Side-chain changes in a minibinder against a Dreissena polymorpha protein

The target is a fibronectin type-III domain-containing protein from Dreissena polymorpha.

Target sequence: MECTLDLGYTVEKCQEGLYFWEKVPGMPMCKSIIVTGLKTGVKFKFRVMAENIYGIGEPLETDFPVLVKNRFGEIMLFF

Starting binder sequence: QEEDFDEAMQSILSQYLATYIYFSNQIITLRAQGNKKEAKKLKKLLKKERKFYKKAWKELQEAQEEAEAAS

The two are predicted to dock like this:
Amino acid sequence: MECTLDLGYTVEKCQEGLYFWEKVPGMPMCKSIIVTGLKTGVKFKFRVMAENIYGIGEPLETDFPVLVKNRFGEIMLFF
Amino acid sequence: QEEDFDEAMQSILSQYLATYIYFSNQIITLRAQGNKKEAKKLKKLLKKERKFYKKAWKELQEAQEEAEAAS
Repeated sequence: MECTLDLGYTVEKCQEGLYFWEKVPGMPMCKSIIVTGLKTGVKFKFRVMAENIYGIGEPLETDFPVLVKNRFGEIMLFF
Repeated sequence: QEEDFDEAMQSILSQYLATYIYFSNQIITLRAQGNKKEAKKLKKLLKKERKFYKKAWKELQEAQEEAEAAS
């Protein structure tokens, strides 16, 4: 399947129990993204919004806290 | 095993985000093209998908917690 040049996304992260969201830098059209800057032993939540040439979609805020076990403070997401 | 739970949780999270991005892209496009009926139809379908993933996540998290309490 060929992705359109117009399809993008933005990923944001938030430590469980906190309320501020930080943008995850990365390539918005890649099939995967490595989320860095996380704290090992801490749970994080993620939200995402789609964007194309016609506009920006509503953010999806997951209530899926994920425990960061990687010793480098990283999680890989696949799309 | 703990590693099995971690893999399943990341898989559910990835599938949920991918599904949302795919449907959200289509909804944005349909609304821009004036096709509000089809956009609303997809939005209802996406709402069902969100319920499915939330339930799957909750069940998996509960199973992990039960396994940890038993060890």

All structures and binding effects described here are computed, not measured.

1. Changing asparagine 25 to tryptophan in the binder's first helix is expected to leave affinity about the same. Asparagine touches target Leu7 and hydrogen-bonds to Asn52. Tryptophan gives up the side-chain bond to Asn52, but adds packing against target Gly8, Ala50 and Glu51 and bonds to the Gly8 and Glu51 backbones. Gains and losses may cancel, and the starting design remains the baseline.

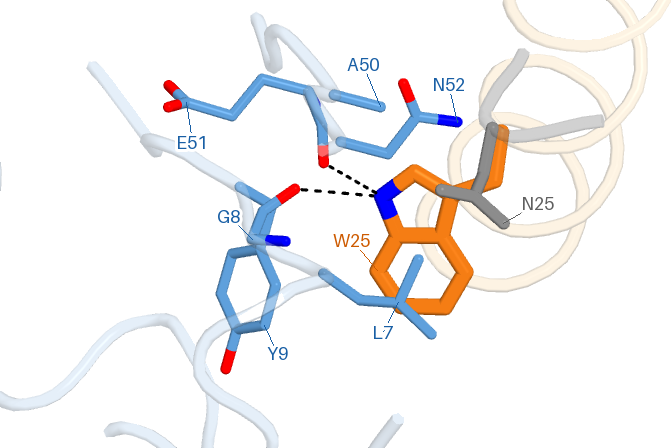
Asparagine 25 to tryptophan near target Leu7, Glu51 and Asn52, with the old side chain gray, the new one orange and target residues blue. Here and below, any dashes link polar atoms that lie close in one sampled model; the description keeps to bonds found in a majority of the models.

2. Between the baseline and the alanine 18 to serine variant, neither is predicted to be the better binder. This first-helix position trades a nonpolar contact with target Phe79 for a hydrogen bond to that residue's backbone, apparently an even exchange. Alanine stays.

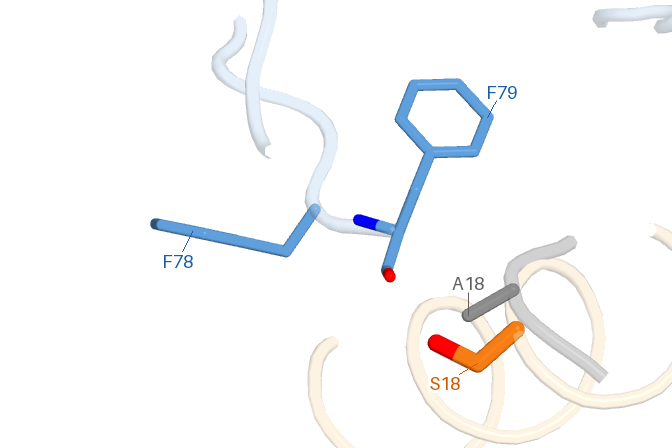
Alanine 18 to serine beside target Phe78 and Phe79.

3. Changing serine 14 to asparagine improves predicted affinity. Both residues sit against target Phe78 and hydrogen-bond to its backbone, so the local contacts do not explain the gain. The longer amide may seat the first helix better, since binder Asp6, Ile12 and Leu13 now reach target Leu67, Phe64 and Val66 respectively, although some other packing is lost. This variant becomes the baseline.

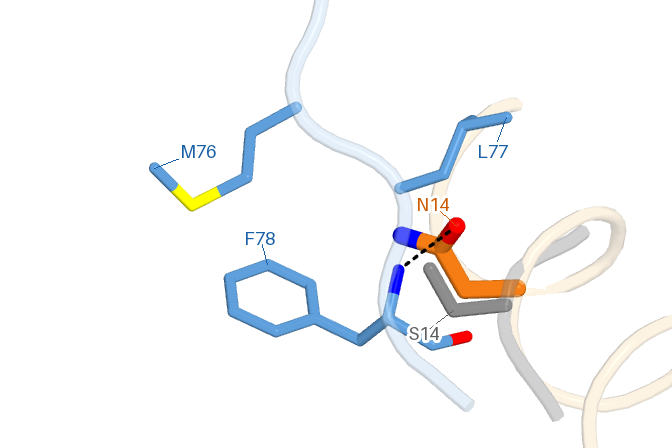
Serine 14 to asparagine beside target Met76, Leu77 and Phe78.

4. The variant combining alanine 18 to serine with tyrosine 20 to histidine is modelled as a weaker binder. Ser18 both touches target Phe79 and bonds to its backbone. His20, also in the first helix, keeps tyrosine's contact with target Leu60 and its bond to the Glu58 backbone, but loses Val48. The smaller, more polar ring may suit this hydrophobic patch less well, though the pair does not isolate it. Neither change is kept.

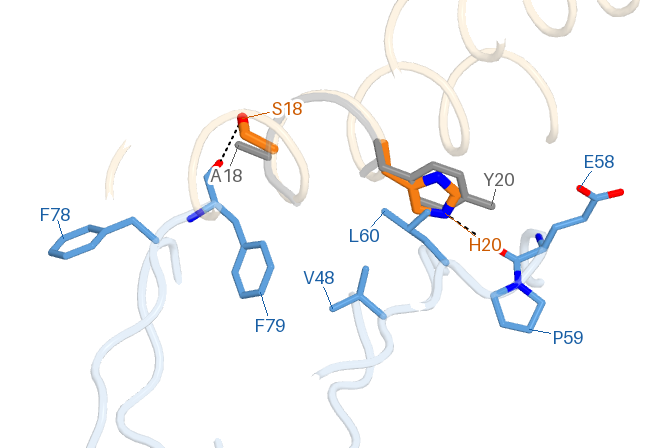
Alanine 18 to serine and tyrosine 20 to histidine, with target Val48, Glu58, Leu60 and Phe79.

5. Changing glutamate 3 to isoleucine and tyrosine 16 to valine is expected to leave affinity intact. Binder Glu3 only grazes target Lys69, and isoleucine finds no lasting partner. Val16 loses tyrosine's contact with target Leu60 but still meets Thr62 and Phe64, which may be enough here. The baseline stands.

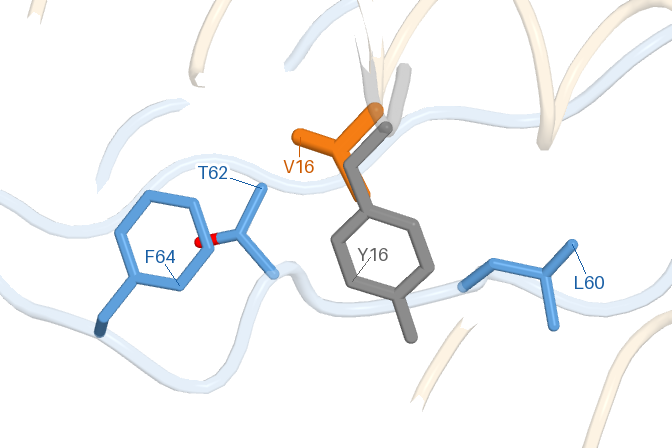
Tyrosine 16 to valine against target Leu60, Thr62 and Phe64.

6. Between the baseline and a variant with only tyrosine 20 to histidine, the predicted better binder is the baseline. Histidine this time retains target Val48, Leu60 and the Glu58 backbone bond, so its partners alone do not explain the decline. It may simply cover the nonpolar surface less well. Because this change is harmful alone, it probably contributes to the result of variant 4.

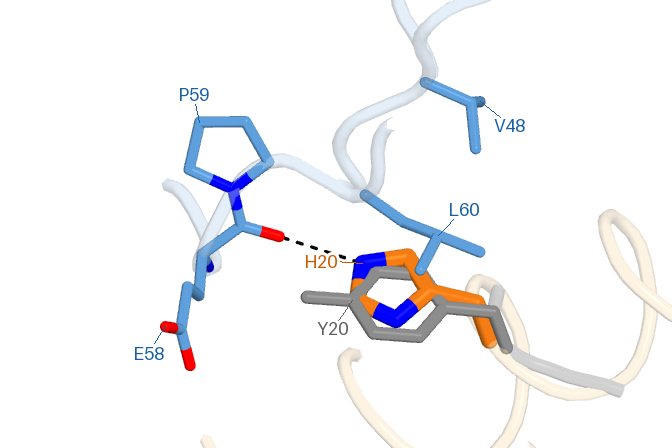
Tyrosine 20 to histidine near target Val48, Glu58 and Leu60.

7. Changing asparagine 25 to serine weakens predicted affinity. Serine preserves the hydrogen bonds to target Asn52 but no longer reaches Leu7. Tryptophan, which keeps Leu7 while losing the side-chain bond, is tolerated, suggesting that reach and packing matter here beyond polar pairing. Asn25 stays.

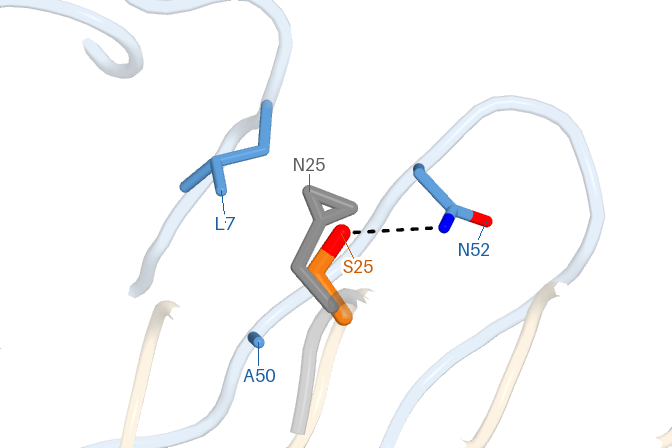
Asparagine 25 to serine near target Leu7, Ala50 and Asn52.

8. The leucine 17 to alanine variant is modelled as a much weaker binder. From the middle of the first helix, leucine nestles among target Val48, Leu77 and Phe79. Alanine still touches Val48 and Phe79 but loses Leu77, and its lone methyl group probably leaves this hydrophobic space underfilled. The change is dropped.

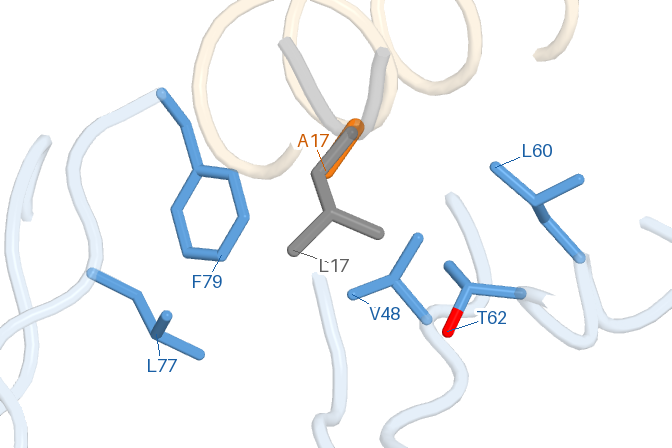
Leucine 17 to alanine among target Val48, Leu77 and Phe79.

9. Changing tryptophan 57 to isoleucine in the binder's second helix is expected to lower affinity sharply. The broad indole ring lies across target loop residues Phe64 and Pro65 and extends to Val66. Isoleucine meets only Phe64, which suggests that hydrophobic character without that breadth is insufficient. Trp57 stays.

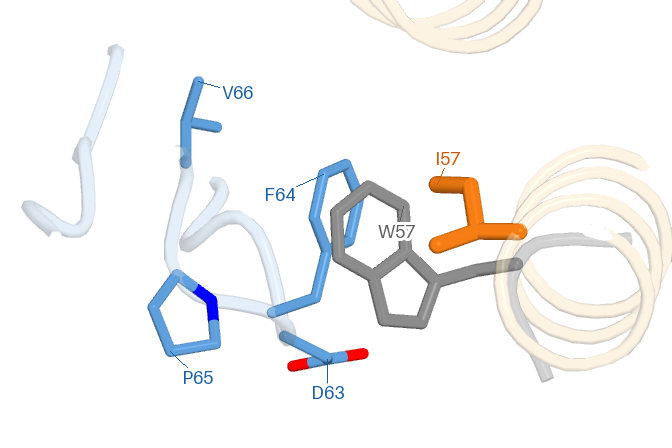
Tryptophan 57 to isoleucine against target Phe64, Pro65 and Val66.

10. Between the baseline and the leucine 13 to phenylalanine variant, the predicted better binder is the baseline, by a wide margin. Leucine projects from the first helix toward target Phe46, Thr62, Phe64 and Val66. Phenylalanine keeps them all and adds Leu77, so its own contacts do not explain the loss. The rigid ring may crowd the site and displace the helix, as binder Asp6 and Ile12 lose target Leu67 and Phe64.

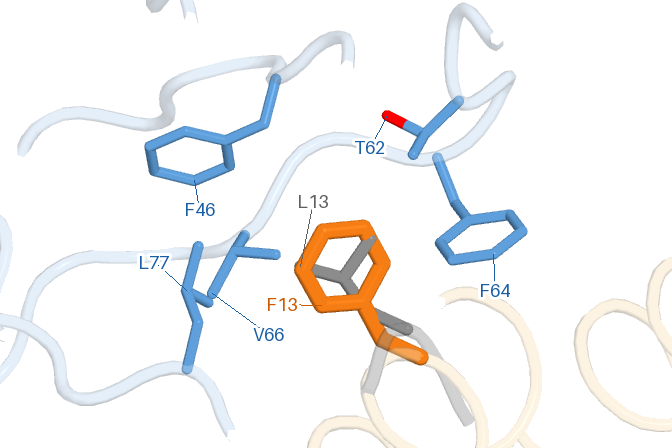
Leucine 13 to phenylalanine among target Phe46, Thr62, Phe64, Val66 and Leu77.

11. Changing tyrosine 20 to phenylalanine together with asparagine 25 to tyrosine leaves predicted affinity about as it is. The binder, however, docks differently. Phe20, lacking the hydroxyl, loses the bond to target Glu58 and lies against Phe46, Arg47 and Leu60 through Thr62. Tyr25 leaves target Leu7 and Asn52 for Tyr9, Pro28 and Met29. This says little about either change in the original arrangement, and neither is kept.

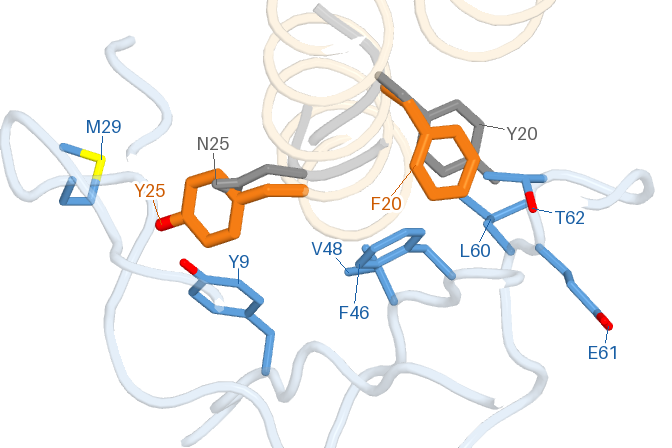
Tyrosine 20 to phenylalanine and asparagine 25 to tyrosine near target Tyr9, Met29, Phe46 and Leu60, with the old binder overlaid on the new pose.

12. The variant combining aspartate 6 to isoleucine with leucine 17 to tryptophan is modelled as a far poorer binder. It cannot be placed reliably on the target, so its contacts are unknown. In the baseline, Asp6 touches target Leu67 and forms a salt bridge with Lys69, which isoleucine cannot do. Tryptophan may also overfill the space that binder Leu17 occupies. Either change could be responsible, and both are dropped.

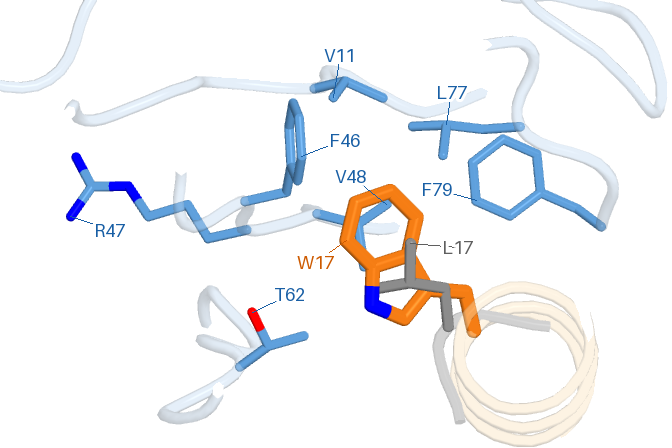
Leucine 17 to tryptophan with target Val48, Leu77 and Phe79.

13. Changing lysine 54 to leucine in the second helix is expected to lower affinity. Both side chains touch target Phe64, leaving no obvious local explanation. Neighboring binder Tyr53 loses its own contact with Phe64, so branched leucine may fit this cluster less comfortably than flexible lysine. Lys54 stays.

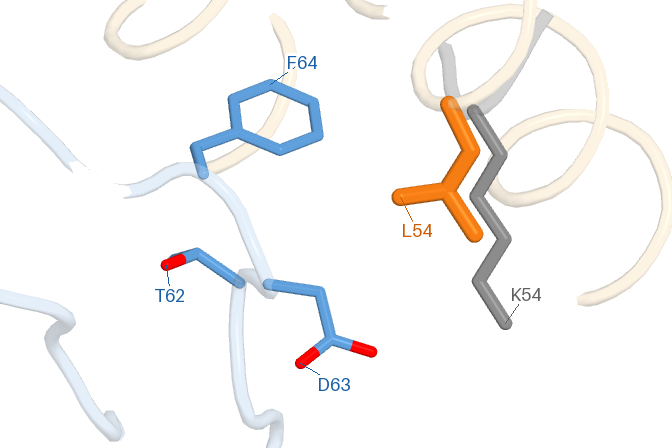
Lysine 54 to leucine near target Thr62, Asp63 and Phe64.

14. Between the baseline and the variant with asparagine 25 to isoleucine and tryptophan 57 to phenylalanine, the baseline is predicted to bind far better. The binder shifts to another pose, where Ile25 meets target Tyr9 instead of Leu7 and Asn52, and Phe57 has no stable contact to replace tryptophan's hold on Phe64 through Val66. Weakening two distant anchors may cause the shift, but their shares cannot be separated.

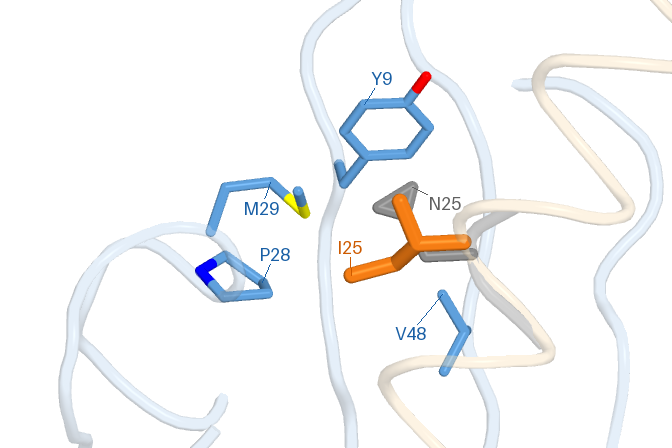
Asparagine 25 to isoleucine near target Tyr9, Pro28 and Met29, with the old binder overlaid on the new pose.

15. Changing glutamine 10 to leucine along with alanine 18 to serine improves predicted affinity. In the first helix, position 10 exchanges a hydrogen bond to the target's Met76 backbone for hydrophobic packing against Ile75, while Ser18 maintains contact with Phe79. Binder Tyr20 also gains a bond to the target's Val48 backbone, and Ile21 reaches target Tyr9. Serine's neutral result in variant 2 hints that leucine matters more, but leucine is not tested alone. Both changes enter the baseline.

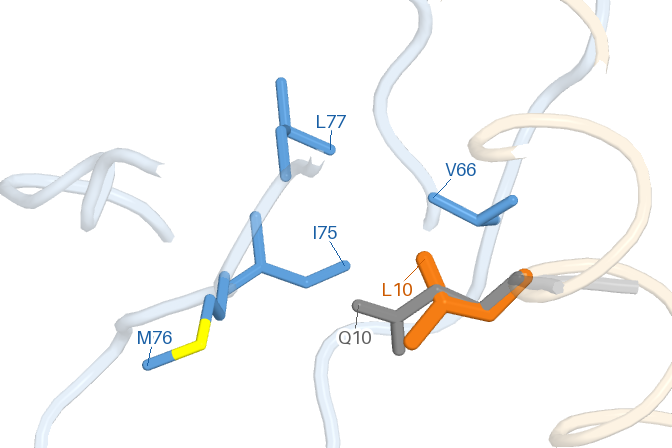
Glutamine 10 to leucine near target Ile75, Met76 and Leu77.

16. The variant combining glutamate 3 to glutamine with tyrosine 20 to methionine is modelled as a much weaker binder. Position 3 loses only a marginal contact with target Lys69. Tyr20 in this baseline bonds to the backbones of target Val48, Ala50 and Glu58 and rests against Val48, Ala50 and Leu60, whereas methionine retains only Leu60. That loss is the likelier cause, though it is not isolated. Neither change is kept.

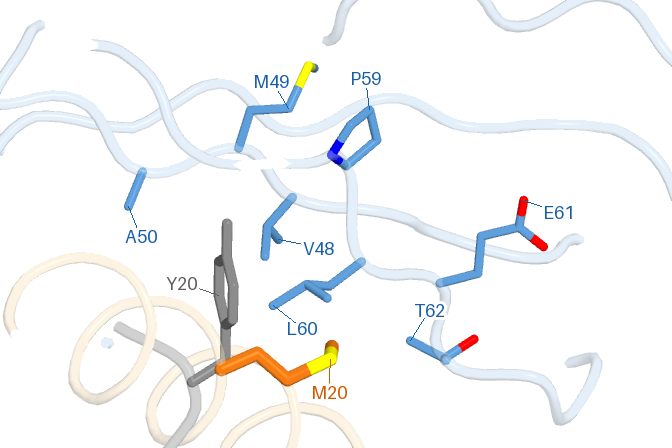
Tyrosine 20 to methionine near target Val48, Ala50 and Leu60.

The best design is variant 15, which carries glutamine 10 to leucine, serine 14 to asparagine and alanine 18 to serine. It is predicted to bind far better than the start, with a confidently modelled interface.

Final binder sequence: QEEDFDEAMLSILNQYLSTYIYFSNQIITLRAQGNKKEAKKLKKLLKKERKFYKKAWKELQEAQEEAEAAS

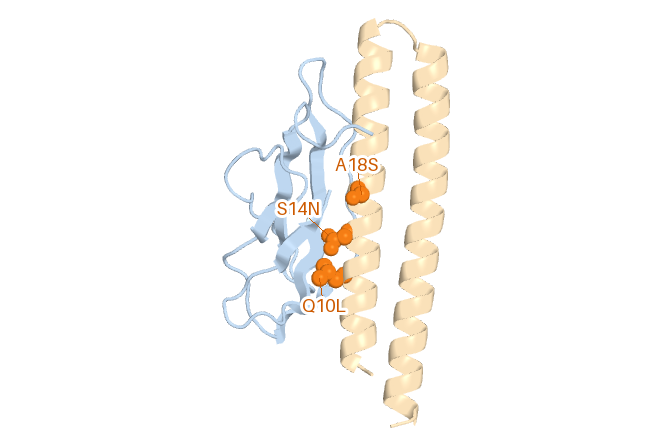
The final complex, with the target pale blue, the binder pale orange and side chains that differ from the start as orange spheres.

For this target, the predictions favor a long helix bearing hydrophobic side chains of closely matched size. Binder Leu13 faces target Phe46, Phe64 and Val66, and Leu17 faces Leu77 and Phe79. Position 20 favors tyrosine, whose ring covers target Val48 and Leu60 while its hydroxyl can bond to backbone. From the second helix, a broad Trp57 spans target Phe64 through Val66, supported by Lys54.

Around this core, the predictions favor Asn14 at target Phe78, and Leu10 at Ile75 in combination with Ser18. Position 25 appears to need enough length to reach target Leu7, while positions 3, 16 and 18 tolerate some variation. The changes to avoid are shrinking Leu17 or Trp57, enlarging Leu13 to phenylalanine, placing leucine at 54, and replacing Tyr20 with histidine or, probably, methionine. Extra contacts alone do not ensure better predicted binding.